# Substitutions in an antibody Fv directed at a VapC family toxin

The binder covers a surface where helices, strands and loops of the target meet, with hydrophobic patches set among polar and charged side chains. The target is a type II toxin-antitoxin system VapC family toxin from Spirosomataceae, and the binder is an antibody Fv with a heavy chain (HC) and a light chain (LC). All structures and binding effects described here are computed, not measured.

Target sequence: MILDTNVYLKFCFEPSEKLEQLISQNALFAPSLLRFEVVNILRKYHFFKNVSLELVQAYEKNVFELIEAFVPDDELFTTAKELSFHLNHPIYDCLFLALALETSDIFATYDQKLSVKAASLNIATIDLNDL

Starting design: VH: QVQLVQSGAEVKKPGASVKVSCKASGYTFTSYKISWVRQAPGQGLEWMGVIWPKGKTSYAQKLQGRVTMTTDTSTSTAYMELRSLRSDDTAVYYCARLTQFGLDVWGQGTTVTVSS VL: DIQMTQSPSSLSASVGDRVTITCRASEDINKVLSWYQQKPGKAPKLLIYAASSLQTGVPSRFSGSGSGTDFTLTISSLQPEDFATYYCQQQLYGTTFGQGTKLEIK

Co-folded model of the target and the binder:
Amino acid sequence: MILDTNVYLKFCFEPSEKLEQLISQNALFAPSLLRFEVVNILRKYHFFKNVSLELVQAYEKNVFELIEAFVPDDELFTTAKELSFHLNHPIYDCLFLALALETSDIFATYDQKLSVKAASLNIATIDLNDL
Amino acid sequence: QVQLVQSGAEVKKPGASVKVSCKASGYTFTSYKISWVRQAPGQGLEWMGVIWPKGKTSYAQKLQGRVTMTTDTSTSTAYMELRSLRSDDTAVYYCARLTQFGLDVWGQGTTVTVSS
Amino acid sequence: DIQMTQSPSSLSASVGDRVTITCRASEDINKVLSWYQQKPGKAPKLLIYAASSLQTGVPSRFSGSGSGTDFTLTISSLQPEDFATYYCQQQLYGTTFGQGTKLEIK
Repeated sequence: MILDTNVYLKFCFEPSEKLEQLISQNALFAPSLLRFEVVNILRKYHFFKNVSLELVQAYEKNVFELIEAFVPDDELFTTAKELSFHLNHPIYDCLFLALALETSDIFATYDQKLSVKAASLNIATIDLNDL
Repeated sequence: QVQLVQSGAEVKKPGASVKVSCKASGYTFTSYKISWVRQAPGQGLEWMGVIWPKGKTSYAQKLQGRVTMTTDTSTSTAYMELRSLRSDDTAVYYCARLTQFGLDVWGQGTTVTVSS
Repeated sequence: DIQMTQSPSSLSASVGDRVTITCRASEDINKVLSWYQQKPGKAPKLLIYAASSLQTGVPSRFSGSGSGTDFTLTISSLQPEDFATYYCQQQLYGTTFGQGTKLEIK
């Protein structure tokens, strides 16, 4: 299963029983980009939301431990670029879509706009707002 | 044409092991998961587990500790080994390609008979 | 663990009949449900994926519906080749098959 970055962070800050069940019963894969996005978002929480550095480091570790394997961005780049221009959508999100296509996996997100775009590519997509 | 071809029927004694092969052709083997499903005589389908192309596995809890699934990407072949066989392991064993859309391509099945 | 319960366990029908088979999930599985047909001595065949999408090569008399916990497979006008066992399967929370529904000639 492929989760976008904000799903992992929502699991850290606002865990739910449904999200825990989904994560525990699936193998999770991510583009290597995810690591940079997680750290950047956690940095903002530290400086702008007064989250301690110790908690930031714990959340970073917890997110990375959920992920079965990181797929190098270079392996996804050509497909992600094609998707970015086809969908008129930022390439960073398109790395996640490219991975879903390459692994023939379900893509899950809270982003309804991205969900609609993923479905247009015949990616099996779960809008997590509907769970 | 996408195809999964399994190894032949096997007769085993209780306590033995069996290893079934599943050779894929007509698609990019490393892009799809392989799931194993068995069916005892006159019974329904029982999911056994799944293997991702890079070797991650997830097994049915009932079979945890007795089953091992592997792949050989150089030959596009998946393997399922079931150890410590019992008479209730008598079944047809299927490999199938697992996608986000379900099990879209199935092997022909391998009959494993466990008898004393 | 997700339980998948099919109804009925078996039914008899005649060629030309409209047939409905139901599948109930123990928890909300969204639309991540597939239907399979299996004839005696053969491997199962994928019919429907994502609750309602028809697999390539499957006749249009087959249709699927539902979301959440309640799902339905419908055969609009039963043909002789449709006598088989039908299975539902979820893959949102691991993988679970229903127990099967045997469709027999009346």

Numbering is sequential along each chain, and binder residues are marked HC or LC. At the outset, the HC lies against the target's loop from Ser104 to Ile106 and the region around Phe29. The LC meets target Ile126 and the helix bearing Lys18, Gln21, Leu22 and Gln25. Each variant is compared with the parent sequence, the best design up to that point.

## HC Thr99Lys + LC Glu27Leu

HC Thr99Lys + LC Glu27Leu produces looser predicted binding than the parent sequence. In CDR-H3, HC Thr99 grazes target Ser104, while in CDR-L1, LC Glu27 forms a salt bridge with target Lys18 and a hydrogen bond to Gln21. Neither replacement makes a lasting contact, and HC Gln100 and Phe101 rearrange their packing. Either substitution could be responsible, and neither is kept.

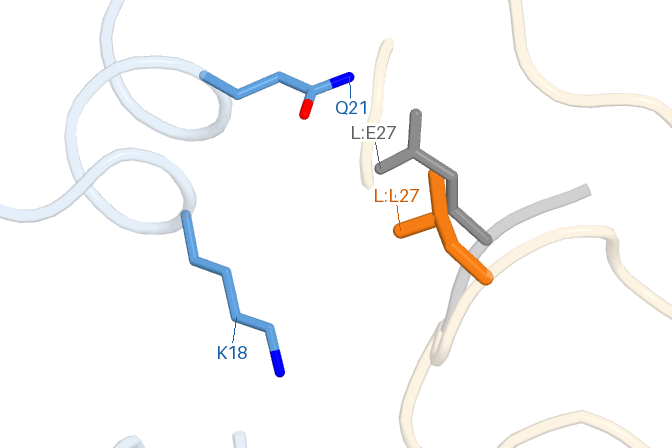
LC Glu27Leu beside target Lys18 and Gln21, with the old side chain in gray, the new one in orange and target residues in blue. In every panel, a dashed line is a polar contact in that particular model; only those that persist from model to model count as bonds in the text.

## HC Trp52Tyr + HC Thr99Leu + LC Tyr93Phe

If HC Trp52Tyr + HC Thr99Leu + LC Tyr93Phe is made, predicted binding is poorer. In the parent sequence, HC Trp52 of CDR-H2 rests on target Ala27 and Phe29, and LC Tyr93 of CDR-L3 lies along target Gln21, Leu22 and Gln25. Both positions stay aromatic, while HC position 99 gains bulk. The variant cannot be placed reliably on the target, so the cause is unresolved and the parent sequence stands.

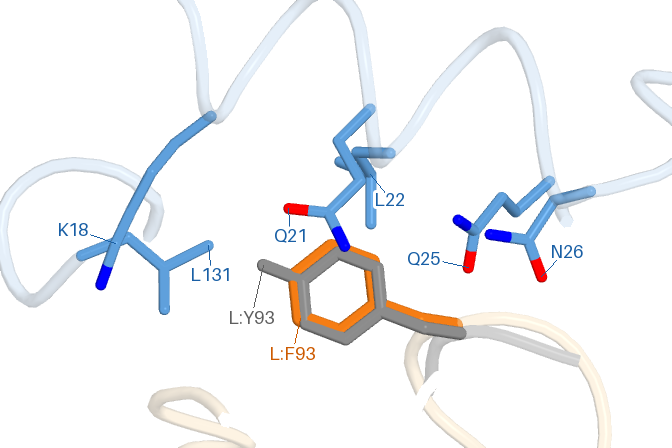
LC Tyr93Phe with target Gln21, Leu22, Gln25 and their neighbours.

## HC Tyr32Thr + HC Lys33Phe

With HC Tyr32Thr + HC Lys33Phe applied, binding is predicted to go down sharply. In CDR-H1, HC Tyr32 leans on target Ser104 and HC Lys33 forms a salt bridge with target Asp105. The variant's position is uncertain, but threonine has less reach than tyrosine and phenylalanine cannot pair with a carboxylate, so the hold on this loop plausibly suffers. The pair is discarded.

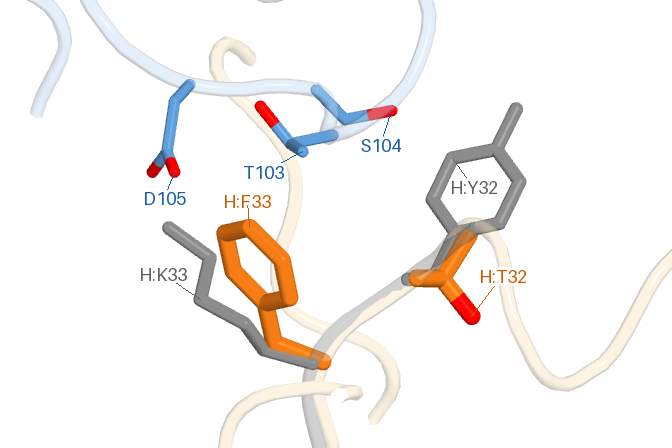
HC Tyr32Thr + HC Lys33Phe, laid onto the earlier design's pose, near target Thr103, Ser104 and Asp105.

## HC Ser31Leu + LC Glu27Leu + LC Asp28Thr

For the HC Ser31Leu + LC Glu27Leu + LC Asp28Thr variant, we would expect weaker binding than the parent sequence's. HC Ser31 brushes target Glu102 to Ser104, and LC Asp28 skims target Lys18, Asp130 and Leu131. Leucines at these largely polar margins may find little to bury against, although no dependable model of the complex emerges to show this. None is retained.

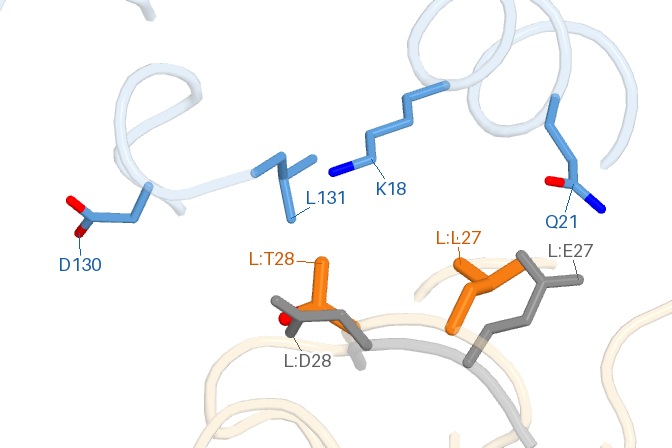
LC Glu27Leu + LC Asp28Thr with target Lys18, Gln21, Asp130 and Leu131.

## HC Phe101Ser

HC Phe101Ser loosens predicted binding. The CDR-H3 phenylalanine packs against target Asn122, and with serine the binder's placement becomes uncertain. The ring probably supplies a broad packing surface, or support for its own loop, that a small polar side chain cannot. Phenylalanine stays.

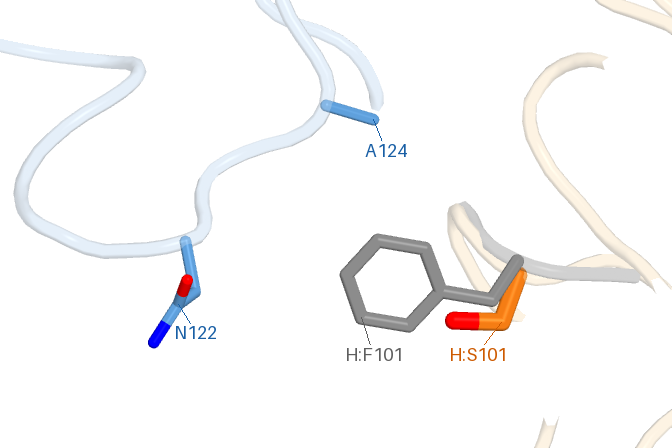
HC Phe101Ser beside target Asn122 and Ala124.

## HC Tyr32Thr + HC Lys33Asn + HC Lys56Arg

If HC Tyr32Thr + HC Lys33Asn + HC Lys56Arg is made, binding is expected to be much poorer. HC Lys56 of CDR-H2 touches target Ala27 and forms a salt bridge with Glu68, a pairing that arginine could preserve. Asparagine at HC position 33, however, offers no charge to target Asp105. Although no trustworthy arrangement is obtained, a second large loss on replacing HC Tyr32 and Lys33 suggests that at least one of them matters. The parent sequence is unchanged.

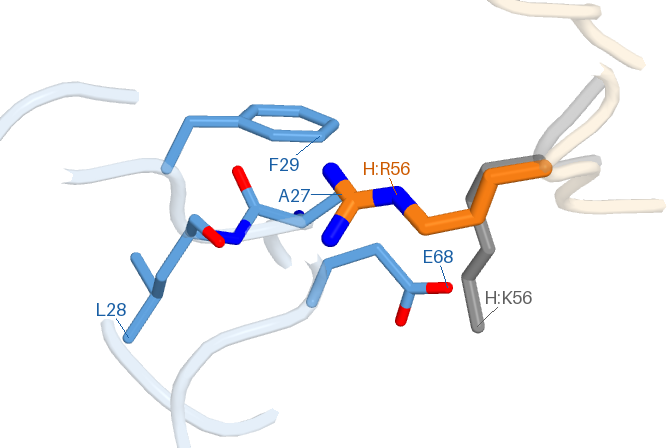
HC Lys56Arg, laid onto the earlier design's pose, near target Ala27, Phe29 and Glu68.

## LC Asp28Glu + LC Leu92Ser + LC Tyr93Asp

Applying LC Asp28Glu + LC Leu92Ser + LC Tyr93Asp sends predicted binding down steeply. In CDR-L3, LC Leu92 contacts target Leu22 and Ile126, and its backbone hydrogen bonds to Asn26. The variant finds no well-defined position. Serine and aspartate strip hydrophobic surface from CDR-L3, a likelier cause than the conservative change at LC position 28. All three are dropped.

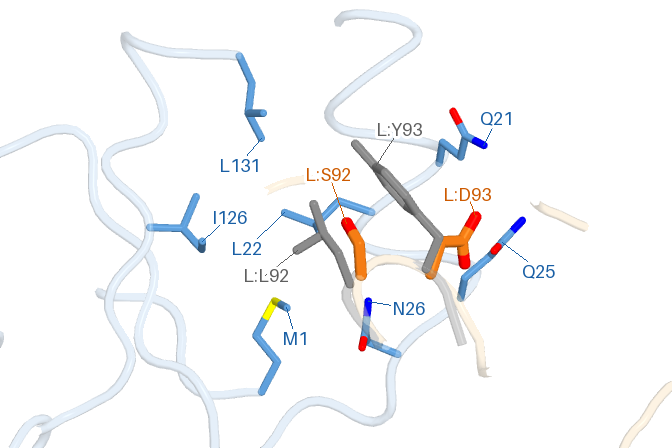
LC Leu92Ser + LC Tyr93Asp, laid onto the earlier design's pose, with target Gln21, Leu22, Gln25, Asn26 and Ile126.

## HC Trp52Tyr + HC Lys54Phe

For the HC Trp52Tyr + HC Lys54Phe variant, we would expect stronger binding than the parent sequence's. HC Tyr52 preserves the tryptophan's contacts with target Ala27 and Phe29. HC Lys54 only grazes target Glu75, whereas phenylalanine there packs against target Phe29. HC Ser31 also gains a hydrogen bond to the backbone of target Glu102. Added aromatic packing is a plausible explanation, though neither substitution is tested alone. This variant becomes the parent sequence.

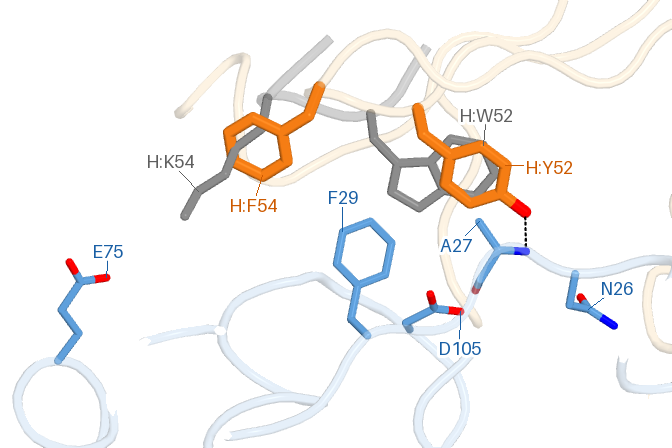
HC Trp52Tyr + HC Lys54Phe with target Ala27, Phe29 and Glu75 among the residues drawn.

## HC Thr99Gly

HC Thr99Gly produces looser predicted binding. Threonine and glycine both make only marginal contact with target Ser104, so the contacts do not explain the result. The substitution is not adopted here.

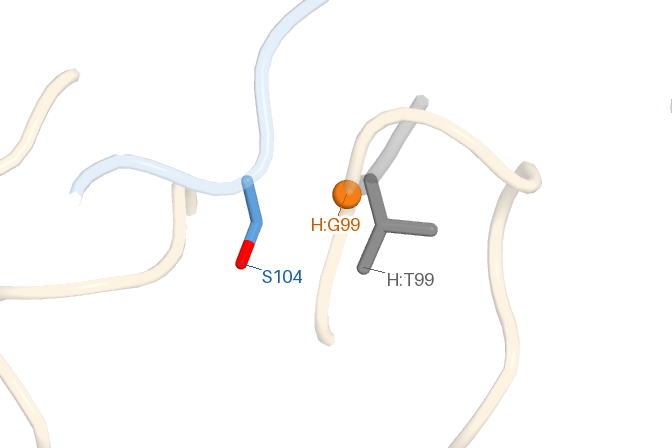
HC Thr99Gly beside target Ser104.

## HC Phe54Val + LC Tyr93Lys

If HC Phe54Val + LC Tyr93Lys is made, predicted binding is far poorer. One ring is removed from target Phe29 and another from the helix around target Leu22, and the complex is no longer modelled with confidence. Valine may be too short, and lysine a poor substitute for a flat packing face. Both rings are retained.

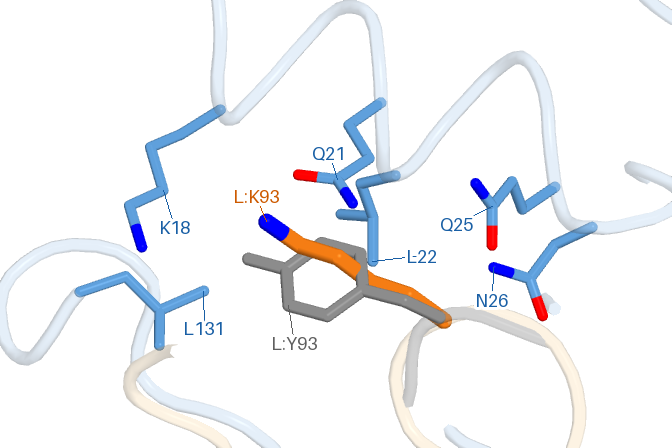
LC Tyr93Lys, laid onto the earlier design's pose, against target Gln21, Leu22 and Gln25.

## LC Leu92Ser + LC Tyr93Met

With LC Leu92Ser + LC Tyr93Met applied, binding is predicted to fall markedly. In the current parent sequence, LC Leu92 sits against target Leu22 and Leu131, with LC Tyr93 along the helix. The variant's orientation is unresolved, but flexible, hydrophobic methionine apparently cannot sustain this patch with serine beside it. The pair is set aside.

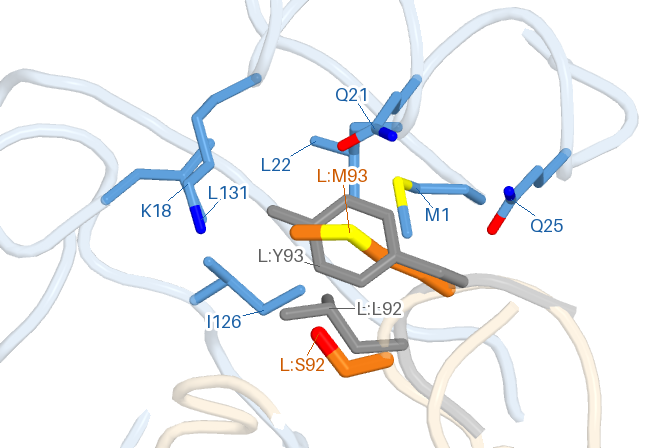
LC Leu92Ser + LC Tyr93Met with target Gln21, Leu22, Gln25, Ile126 and Leu131.

## HC Pro53Lys + HC Thr99Gly + LC Val32Phe

For the HC Pro53Lys + HC Thr99Gly + LC Val32Phe variant, expected binding is stronger than the parent sequence's. In CDR-H2, lysine replaces a proline that makes no lasting contact, and forms a salt bridge with target Glu102. In CDR-L1, valine reaches only target Ile126, whereas phenylalanine also covers Ile106. HC Phe54 gains contact with target Ala69, and HC Gln100 hydrogen bonds to the backbone of target Asn122.

HC Gly99 still just grazes target Ser104. Since it is unfavorable alone, the gain probably comes from one or both of its companions. All three are carried forward.

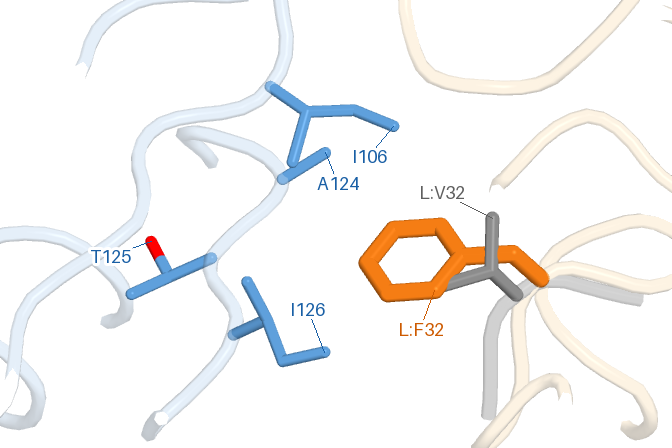
LC Val32Phe with target Ile106, Ala124, Thr125 and Ile126.

## LC Glu27Thr

LC Glu27Thr produces tighter predicted binding. The glutamate's salt bridge with target Lys18 gives way to a glancing contact, so the contacts do not account for the gain. Salt bridges at an interface's edge often contribute little, and the loss of this one need not explain the earlier LC Glu27Leu variants. Threonine enters the parent sequence.

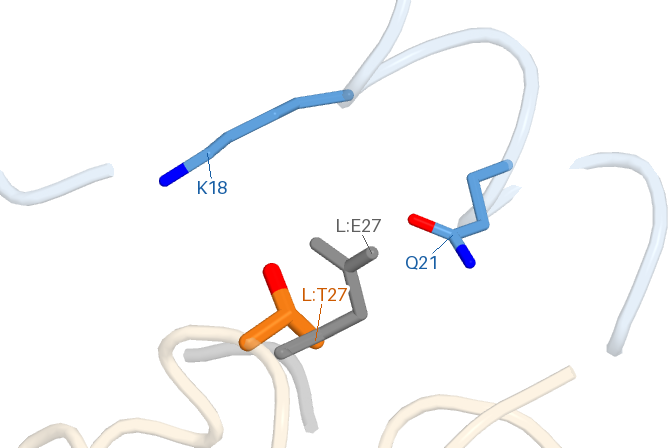
LC Glu27Thr beside target Lys18 and Gln21.

## HC Gln100Phe

If HC Gln100Phe is made, binding is predicted to be poorer. HC Gln100 packs against target Ser104, Asp105 and Ala124, and shares a main-chain hydrogen bond with Ser104. Phenylalanine extends the packing to target Ala100, Leu101 and Ile123, but that bond disappears. HC Lys56 gains contact with target Phe29, while HC Ser31 loses its bond to target Glu102 and HC Phe54 leaves Ala69. The ring may shift the HC at a cost that extra packing cannot repay. Glutamine stays.

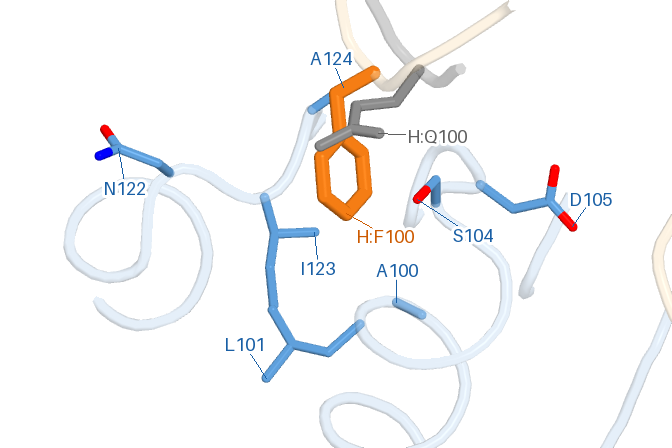
HC Gln100Phe with target Ala100, Leu101, Ser104, Asp105, Ile123 and Ala124.

## LC Phe32Leu

Applying LC Phe32Leu lowers predicted binding. In the parent sequence, LC Phe32 spans target Ile106, Ala124 and Ile126. Leucine keeps the isoleucines but loses Ala124, although LC Leu92 picks up target Leu131. The broader ring seems to fill this hydrophobic patch better, and it is kept.

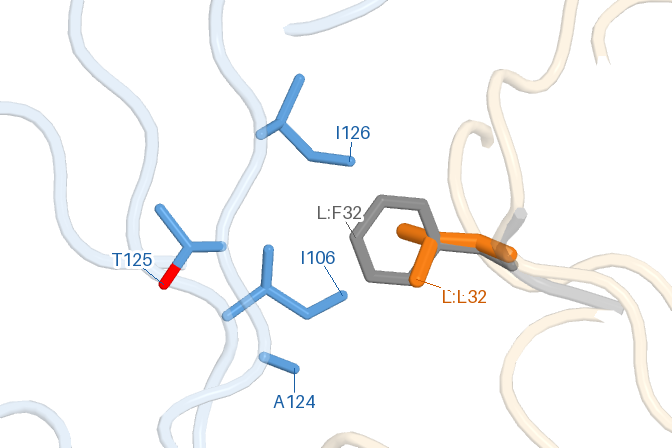
LC Phe32Leu with target Ile106, Ala124, Thr125 and Ile126.

## The resulting design

The best design overall carries HC Trp52Tyr + HC Pro53Lys + HC Lys54Phe + HC Thr99Gly + LC Glu27Thr + LC Val32Phe. It is predicted to bind far better than the starting design, with moderate confidence in the modelled interface.

Final sequence: VH: QVQLVQSGAEVKKPGASVKVSCKASGYTFTSYKISWVRQAPGQGLEWMGVIYKFGKTSYAQKLQGRVTMTTDTSTSTAYMELRSLRSDDTAVYYCARLGQFGLDVWGQGTTVTVSS VL: DIQMTQSPSSLSASVGDRVTITCRASTDINKFLSWYQQKPGKAPKLLIYAASSLQTGVPSRFSGSGSGTDFTLTISSLQPEDFATYYCQQQLYGTTFGQGTKLEIK

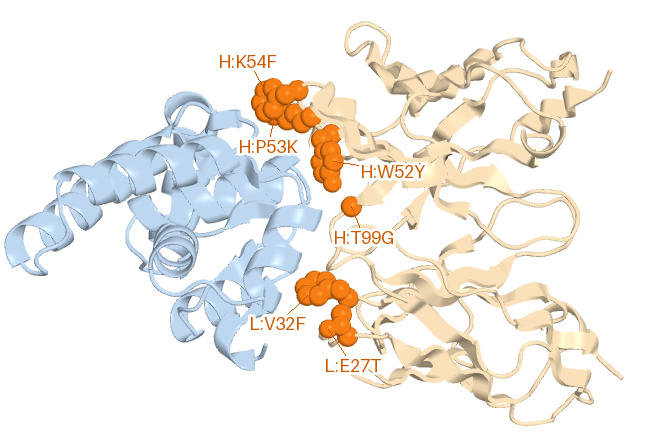
The whole final complex, with the target in pale blue, the binder in pale orange and side chains that differ from the start as orange spheres.

## What the target asks of a binder

The predictions favor large nonpolar side chains over the target's hydrophobic patches. HC Tyr52 and Phe54 flank target Phe29, with HC Phe54 also reaching Ala69 and Val71. LC Phe32 covers target Ile106, Ala124 and Ile126, HC Phe101 rests on target Asn122 and Ala124, and LC Leu92 and Tyr93 hold the helix around target Leu22. Single substitutions support the rings at LC position 32 and HC position 101, while the evidence for the others comes from combined changes.

Along the target's stretch from Glu102 to Asp105, the predictions favor polar partners. HC Lys53 and Lys33 pair with the acidic side chains, HC Ser31 and Gln100 make hydrogen bonds, and HC Tyr32 packs against target Ser104. At the edge near target Lys18, threonine at LC position 27 is preferred to glutamate.

The predictions argue against shrinking the phenylalanines, replacing HC Tyr32 and Lys33 together, making LC positions 92 and 93 small or charged, and trading HC Gln100 for a ring that adds packing but loses hydrogen bonds.